# Shaping a minibinder against a GspE N-terminal domain protein

The target is a type II secretion system protein GspE N-terminal domain-containing protein from a Candidatus Melainabacteria bacterium, and the sequence may cover just one domain. The site is mostly helical, with a hydrophobic patch bordered by charged side chains.

Target sequence: MTEIDDNDTSDSVRLAELLTEAGYISQKDIDEAMQIGKETGMRVGRVLIVSGWLSENQLVAAVKAQTLVNNGKISRGAAVRALKIADEKELSFDSALQKMTATRLQALVKVDTRS

Starting binder, 79 residues: SEEDETEEERLQREERRARLSAIAERIKRAEKESGLTEEEEEELFRMFLHVVEAAGVEPEARVSVYLRILREFLARRRQ

In silico complex, binder last:
């Protein structure tokens, strides 16, 4: 199992959870997508991805976020924050993450080390 | 209050659900008719996700792009 192998699906975060936490899709809509998944045998994350519910930017951002979290590249919390920024500012996920990272780096430079 | 949601909101939700259900059923039917295993379905979806990450896929094009990738996957497998 490598960092690109999504076949495991034992990842630490599911797409639906990221979408809900970022506010891309309501809990009611997630619940309906889950029901459709049960009826058709399609995983809920896949149902949401093939739907027209997400804009192109939202879909690309969510997929990138899930990949990075599941590969251990960023935390779940960082992913959710970047997703919110990407949607609110109409930025790509990478741009939102860069903005977030740059702001945090500037804050860290100004703040003394712990201890 | 009367209801948690209005009749208009309920109808709109039902229409969205019906469209999504039809999309999911179309995809699952195509996969079942193609004889894909669960492992092959996961590989196919992984291929689709790589396309999404690399180029993006407009909402209205997602089903057609997925089914195109399925067709190419079958061509490779079947010969």
């Amino acid at each position: 199992m490598t960092e690109i192998d999504d076949n495991d699906t034992s990842d630490s975060v599911r797409l639906a959870e990221l979408l809900t936490e970022a506010g891309y899709i309501s809990q009611k809509d997630i619940d309906e997508a889950m029901q459709i998944g049960k009826e058709t045998g399609m995983r809920v994350g896949r149902v949401l991805i093939v739907s027209g519910w997400l804009s192109e930017n939202q879909l690309v951002a969510a997929v990138k976020a899930q990949t990075l979290v599941n590969n251990g590249k960023i935390s779940r919390g960082a992913a959710v924050r970047a997703l919110k920024i990407a949607d609110e500012k109409e930025l790509s996920f990478d741009s939102a993450l860069q903005k977030m990272t740059a702001t945090r780096l500037q804050a860290l430079v100004k703040v003394d080390t712990r201890s | 209050s009367e209801e948690d949601e209005t009749e208009e909101e309920r109808l709109q939700r039902e229409e969205r659900r019906a469209r999504l259900s039809a999309i999911a059923e179309r995809i699952k039917r195509a996969e079942k008719e193609s004889g894909l295993t669960e492992e092959e379905e996961e590989e196919l979806f992984r291929m689709f996700l790589h396309v999404v990450e690399a180029a993006g896929v407009e909402p209205e094009a997602r089903v057609s792009v997925y089914l195109r990738i399925l067709r190419e996957f079958l061509a490779r497998r079947r010969q």

The binder's first helix lies across target Ile36, Met42, Val50 and Trp53, near the acidic Asp29, Glu32 and Glu39. Its second and third helices cover target Ile49, Leu59 and Val63. Every structure and outcome here comes from a model's prediction and scoring of the interface, not from measurement. Each step changes the running best, initially the starting binder, and is compared with it.

## Step 1: Lys28Tyr

What does an aromatic ring do at binder position 28, in the first helix?

Result: Predicted affinity decreases sharply, and the change is dropped. Lys28 rests against target Thr40, Gly41 and Met42, whereas the tyrosine variant cannot be placed on the target with confidence. A broad, rigid ring may fit poorly where a slender chain can bend.

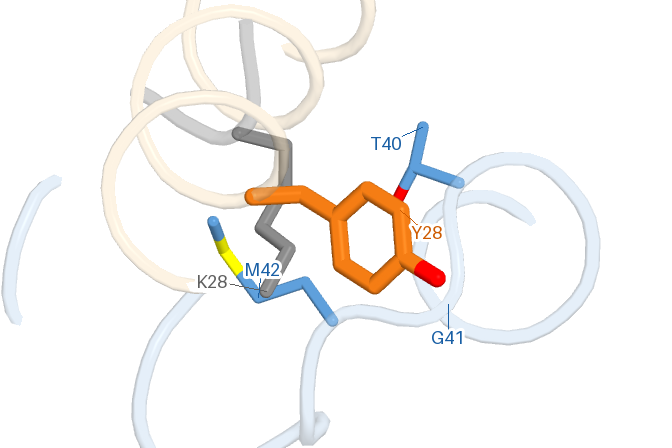
Lys28Tyr beside target Thr40, Gly41 and Met42, with the old side chain gray, the new one orange and target residues blue. Dashes in these pictures mark polar contacts in a single prediction; the text goes by what most predictions agree on, which may be fewer bonds.

## Step 2: Glu2Tyr/Arg17Val

How does the binder fare with tyrosine near its N-terminus and valine in the first helix?

Result: The pair ranks lower and is set aside. Arg17 lies against target Ile36 and forms a salt bridge with Glu39; valine gives up both and touches target Glu32 instead. Binder position 2 makes no lasting contact either way, so losing the arginine is the likelier cause.

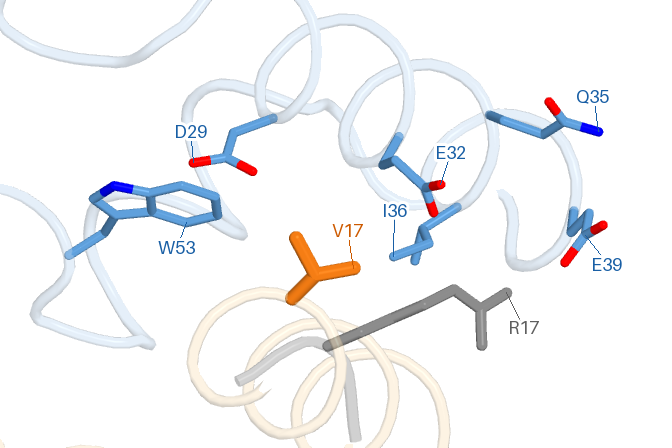
Arg17Val with target Glu32, Ile36 and Glu39.

## Step 3: Arg17Glu/Leu49Met

What follows from reversing the charge at 17 and placing methionine in the second helix?

Result: The variant underperforms badly in silico and is discarded. No reliable pose emerges. Glu17 would plausibly repel target Glu39, the arginine's former partner, though replacing Leu49, which sits against target Ile49 and Val63, may also contribute.

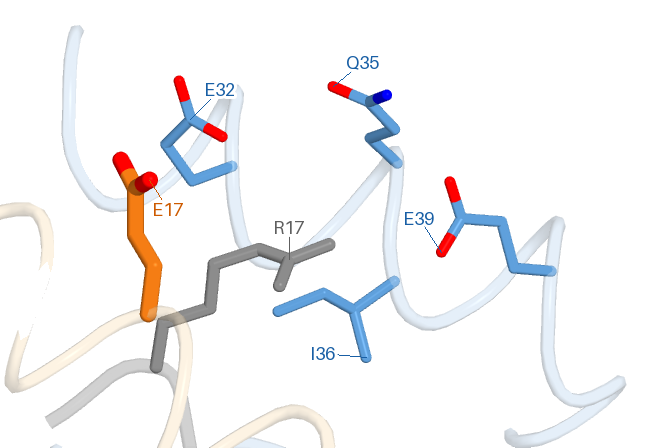
Arg17Glu with target Glu32, Ile36 and Glu39.

## Step 4: Lys28Val/Glu42Asp

What happens when one side chain is shortened in each of the first two helices?

Result: This is predicted to impair binding, so the running best stands. Val28 reaches target Met42 but no longer Thr40 or Gly41, while Asp42 preserves the salt bridge with target Arg43. Binder Leu20 and Leu49 also each lose a hydrophobic contact. Valine's short reach is a plausible cause, although it is not tested alone.

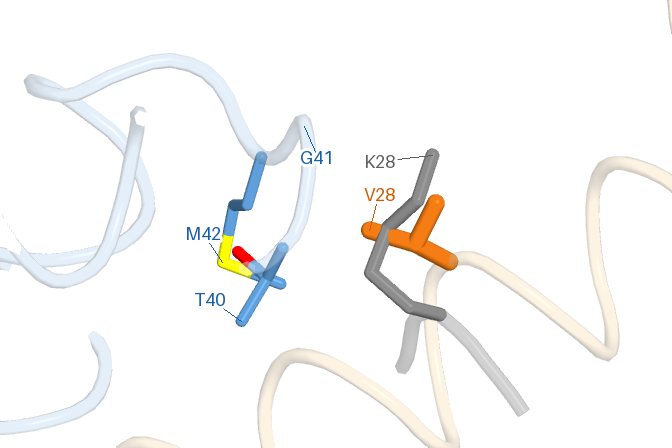
Lys28Val with target Thr40, Gly41 and Met42.

## Step 5: Phe45Leu/Gly56Lys

How do a smaller hydrophobe in the second helix and a lysine in the following loop compare?

Result: The variant ranks about level and is not adopted. Leu45 keeps target Ile49 and trades Arg46 for Val63. Lys56 forms a salt bridge with target Glu56, which glycine only grazes. The binder shifts, making and breaking contacts along its first helix, so gains and losses may cancel.

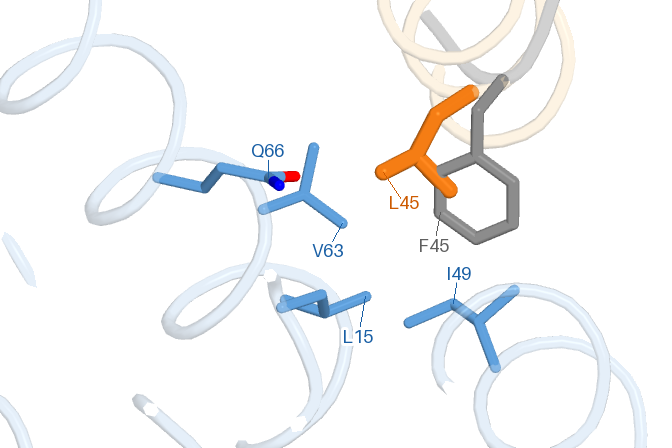
Phe45Leu with target Ile49, Val63 and Gln66, the old binder overlaid on the new pose.

## Step 6: Arg62Leu

What does exchanging a charge for a hydrophobe do in the third helix?

Result: Predicted affinity increases, and this becomes the running best. Arg62 contacts target Val50 and Leu59 and hydrogen-bonds to the backbone of Ser51 and Leu54. Leucine keeps only the two hydrophobic contacts. Covering these nonpolar residues without partly burying a charge appears to be worth more than the hydrogen bonds.

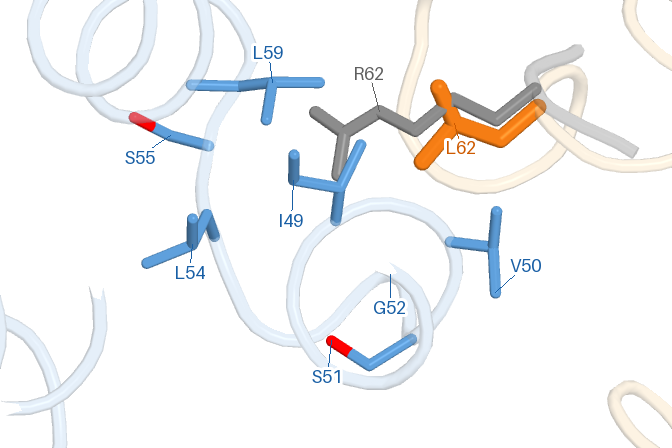
Arg62Leu with target Val50, Ser51, Leu54 and Leu59.

## Step 7: Ser21Lys/Glu42Asp

How does lysine in the first helix perform together with the shorter acid at 42?

Result: The pair is superior by the score, and both changes carry forward. Lys21 retains serine's contact with target Ile36 and adds a salt bridge to Glu39, joining binder Arg17 there. Asp42 now pairs with target Arg46 instead of Arg43. The added charge pair is an appealing explanation, but neither change is isolated.

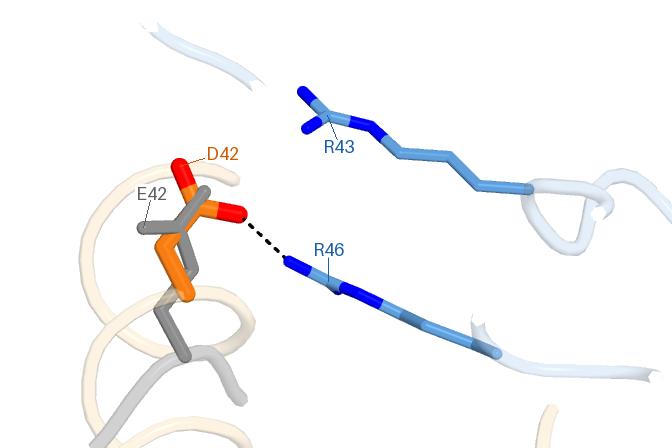
Glu42Asp with target Arg43 and Arg46.

## Step 8: Arg16Met/Phe48Ala

What comes of methionine in the first helix and alanine in the second?

Result: The design ranks far lower and is rejected. Arg16 bridges to target Asp29 and Glu32 and leans on Trp53; methionine forms neither bridge and only brushes the ring. Ala48 loses phenylalanine's faint contact with target Ile49 and Val50. The lost charge pairs probably matter more, though removing a large ring could also unsettle the binder.

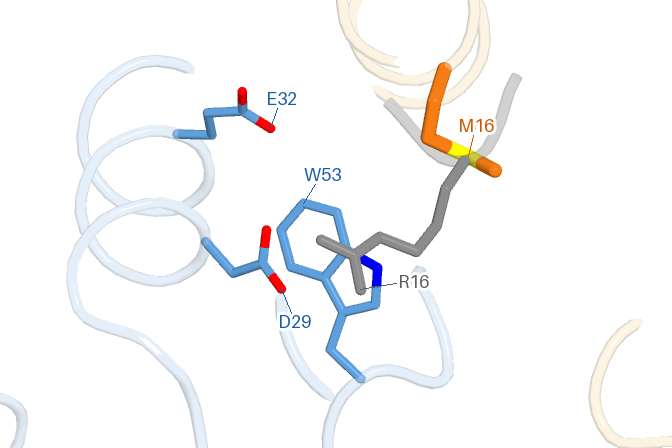
Arg16Met with target Asp29, Glu32 and Trp53.

## Step 9: Glu2Tyr/Val52Ile

What if the N-terminal tyrosine accompanies one extra carbon in the second helix?

Result: The variant outperforms the running best in silico and replaces it. Ile52 keeps valine's contact with target Leu59 and extends to Val60, plausibly filling out the hydrophobic surface. Tyr2 now touches target Lys28, where glutamate has no steady partner, so either change may help.

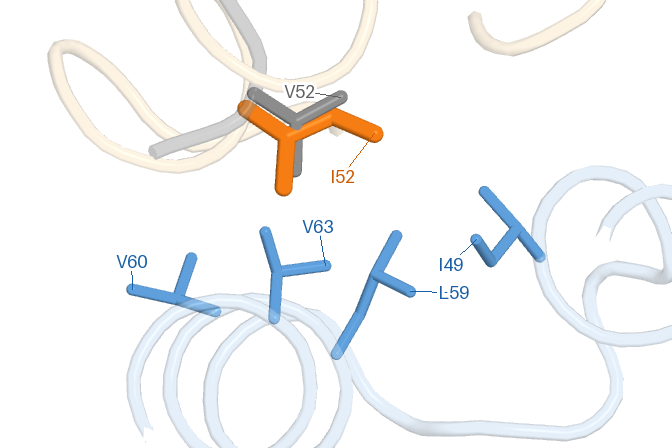
Val52Ile with target Leu59, Val60 and Val63.

## Step 10: Arg16His/Lys28Val

How does the first helix respond to histidine at 16 and valine at 28?

Result: The pair is predicted to impair binding severely and is not kept. His16 still touches target Trp53 but exchanges the Asp29 salt bridge for a hydrogen bond to the Ser51 backbone. Val28 loses target Gly41. The binder moves, separating its Leu20 from target Trp53 and its Ile27 from Val50. The two long basic residues may help hold this helix in position.

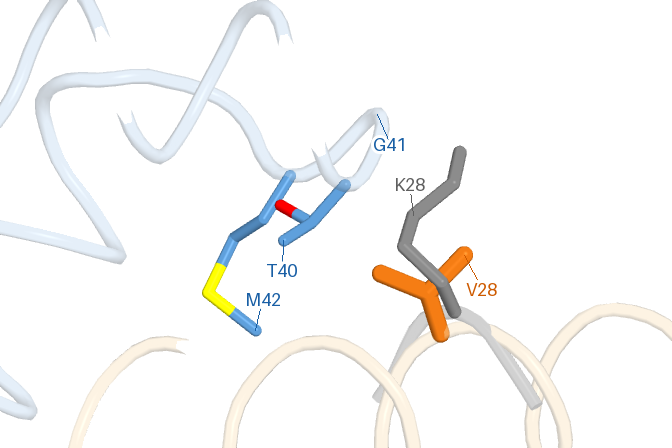
Lys28Val with target Thr40, Gly41 and Met42.

## Step 11: Glu41Ile/Leu49Lys

What happens when the second helix loses an acid and gains a base?

Result: The design ranks higher and becomes the running best. Lys49 maintains leucine's contacts with target Ile49 and Val63 and adds a hydrogen bond to Gln66. A hydrocarbon stem with a polar tip seems suited to this edge of the patch. Ile41, like glutamate, scarcely meets target Arg46, so contacts do not reveal its share. Binder Tyr2 loses its contact with target Lys28.

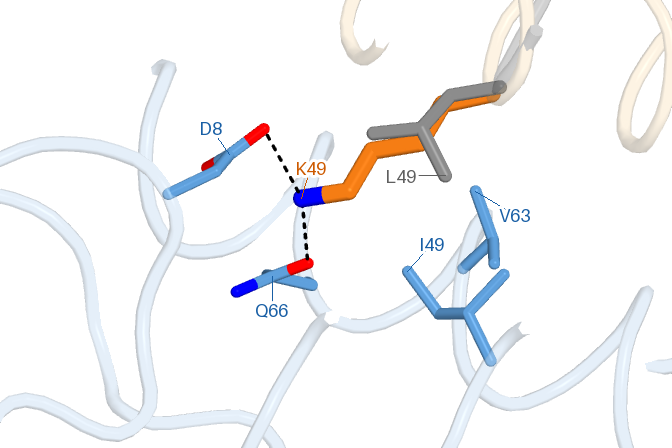
Leu49Lys with target Ile49, Val63 and Gln66.

## Step 12: Arg13Gln/Lys28Arg

What is the effect of glutamine at 13 and arginine at 28, both in the first helix?

Result: Predicted affinity is essentially unchanged, and the running best stays. Binder position 13 only skims the target with either residue. Arg28 reproduces lysine's contacts with target Gly41 and Met42, suggesting that either long, flexible base serves.

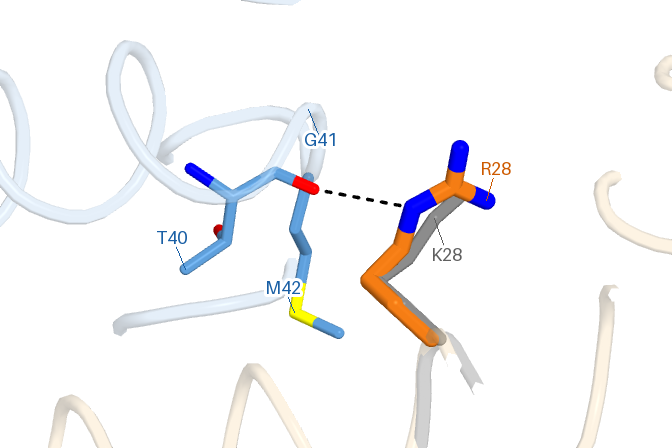
Lys28Arg with target Thr40, Gly41 and Met42.

## Step 13: Arg17Leu/Ile41Phe

How do leucine in the first helix and phenylalanine in the second fare?

Result: The variant is inferior by the score and is dropped. Leu17 touches target Glu32 and Trp53 but loses Ile36 and the Glu39 salt bridge. Phe41 remains as marginal to target Arg46 as isoleucine. Nonpolar bulk at 17 apparently cannot replace arginine's reach and charge.

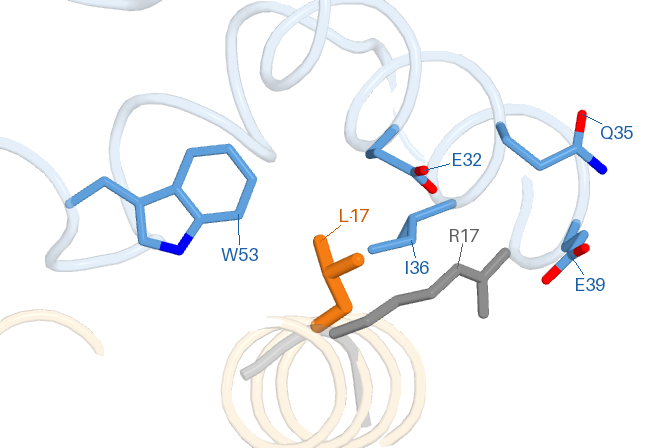
Arg17Leu with target Glu32, Ile36, Glu39 and Trp53.

## Step 14: Arg17Gln/Leu62Lys

What do a neutral amide at 17 and a positive charge at 62 produce?

Result: The pair underperforms in silico and goes no further. Gln17 hydrogen-bonds to target Glu32 but lacks the Ile36 contact and Glu39 bridge. Lys62 stays on target Val50 and Leu59 and adds a hydrogen bond to the Ile49 backbone. Either change could be costly: one removes a charge pair, and the other returns a charge to a nonpolar spot.

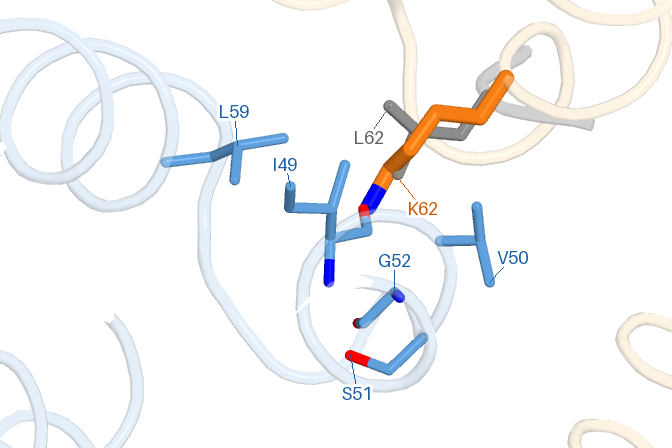
Leu62Lys with target Ile49, Val50 and Leu59.

## Step 15: Arg16Lys/Lys49Ile

What follows from a different base at 16 and a branched hydrophobe at 49?

Result: Predicted affinity decreases, and neither change is retained. Lys16 holds target Asp29 and Trp53 but misses Glu32. The new isoleucine touches target Ile49 while losing Val63 and the Gln66 hydrogen bond, and binder Ile52 and Glu53 also lose target Val63. Both replacements reach fewer partners, so both may contribute.

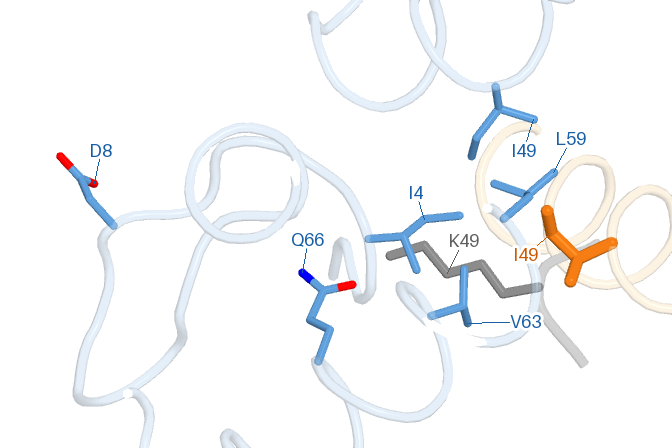
Lys49Ile with target Ile49, Val63 and Gln66.

## Step 16: Lys21Asp/Ile23Leu

How does the first helix take an acid at 21 and leucine at 23?

Result: The variant ranks much lower, leaving the running best in place. Its position on the target is uncertain. Asp21 would put a negative charge beside target Glu39, lysine's former partner. Repulsion seems the likelier cause, though Leu23 may also disturb isoleucine's fit against target Val50.

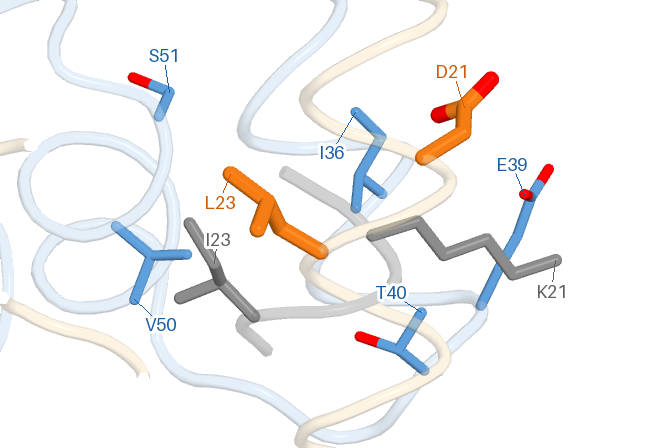
Lys21Asp/Ile23Leu with target Ile36, Glu39 and Val50.

## The final design

The overall best comes from step 11 and carries Glu2Tyr/Ser21Lys/Glu41Ile/Glu42Asp/Leu49Lys/Val52Ile/Arg62Leu. It ranks far higher than the start, and its interface is predicted with confidence.

Final sequence: SYEDETEEERLQREERRARLKAIAERIKRAEKESGLTEEEIDELFRMFKHVIEAAGVEPEALVSVYLRILREFLARRRQ

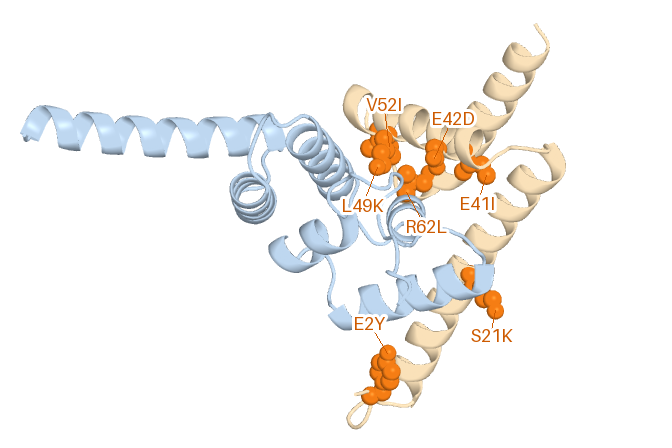
The final complex, with the target pale blue, the binder pale orange and side chains that differ from the start as orange spheres.

## What this target wants

The predictions favor long basic side chains on the binder's first helix: Arg16 facing target Asp29, Glu32 and Trp53, and Arg17 and Lys21 crossing target Ile36 to reach Glu39. At binder position 28, lysine or arginine suits target Gly41 and Met42.

They also favor a hydrophobic center. Binder Leu20, Ile23, Ala24, Ile27 and Phe45 cover the surface around target Ile36, Met42, Val47, Val50 and Trp53. Binder Ile52 meets target Leu59, Val60 and Val63, and Leu62 meets target Val50 and Leu59. At the margins, binder Lys49 reaches target Gln66 and binder Asp42 pairs with target Arg46.

The predictions disfavor acids at binder positions 17 and 21, replacing either arginine at 16 or 17, tyrosine or valine at 28, and a positive charge at 62. Only Lys28Tyr and Arg62Leu are tested alone, so the other preferences are inferences from paired changes and modelled contacts.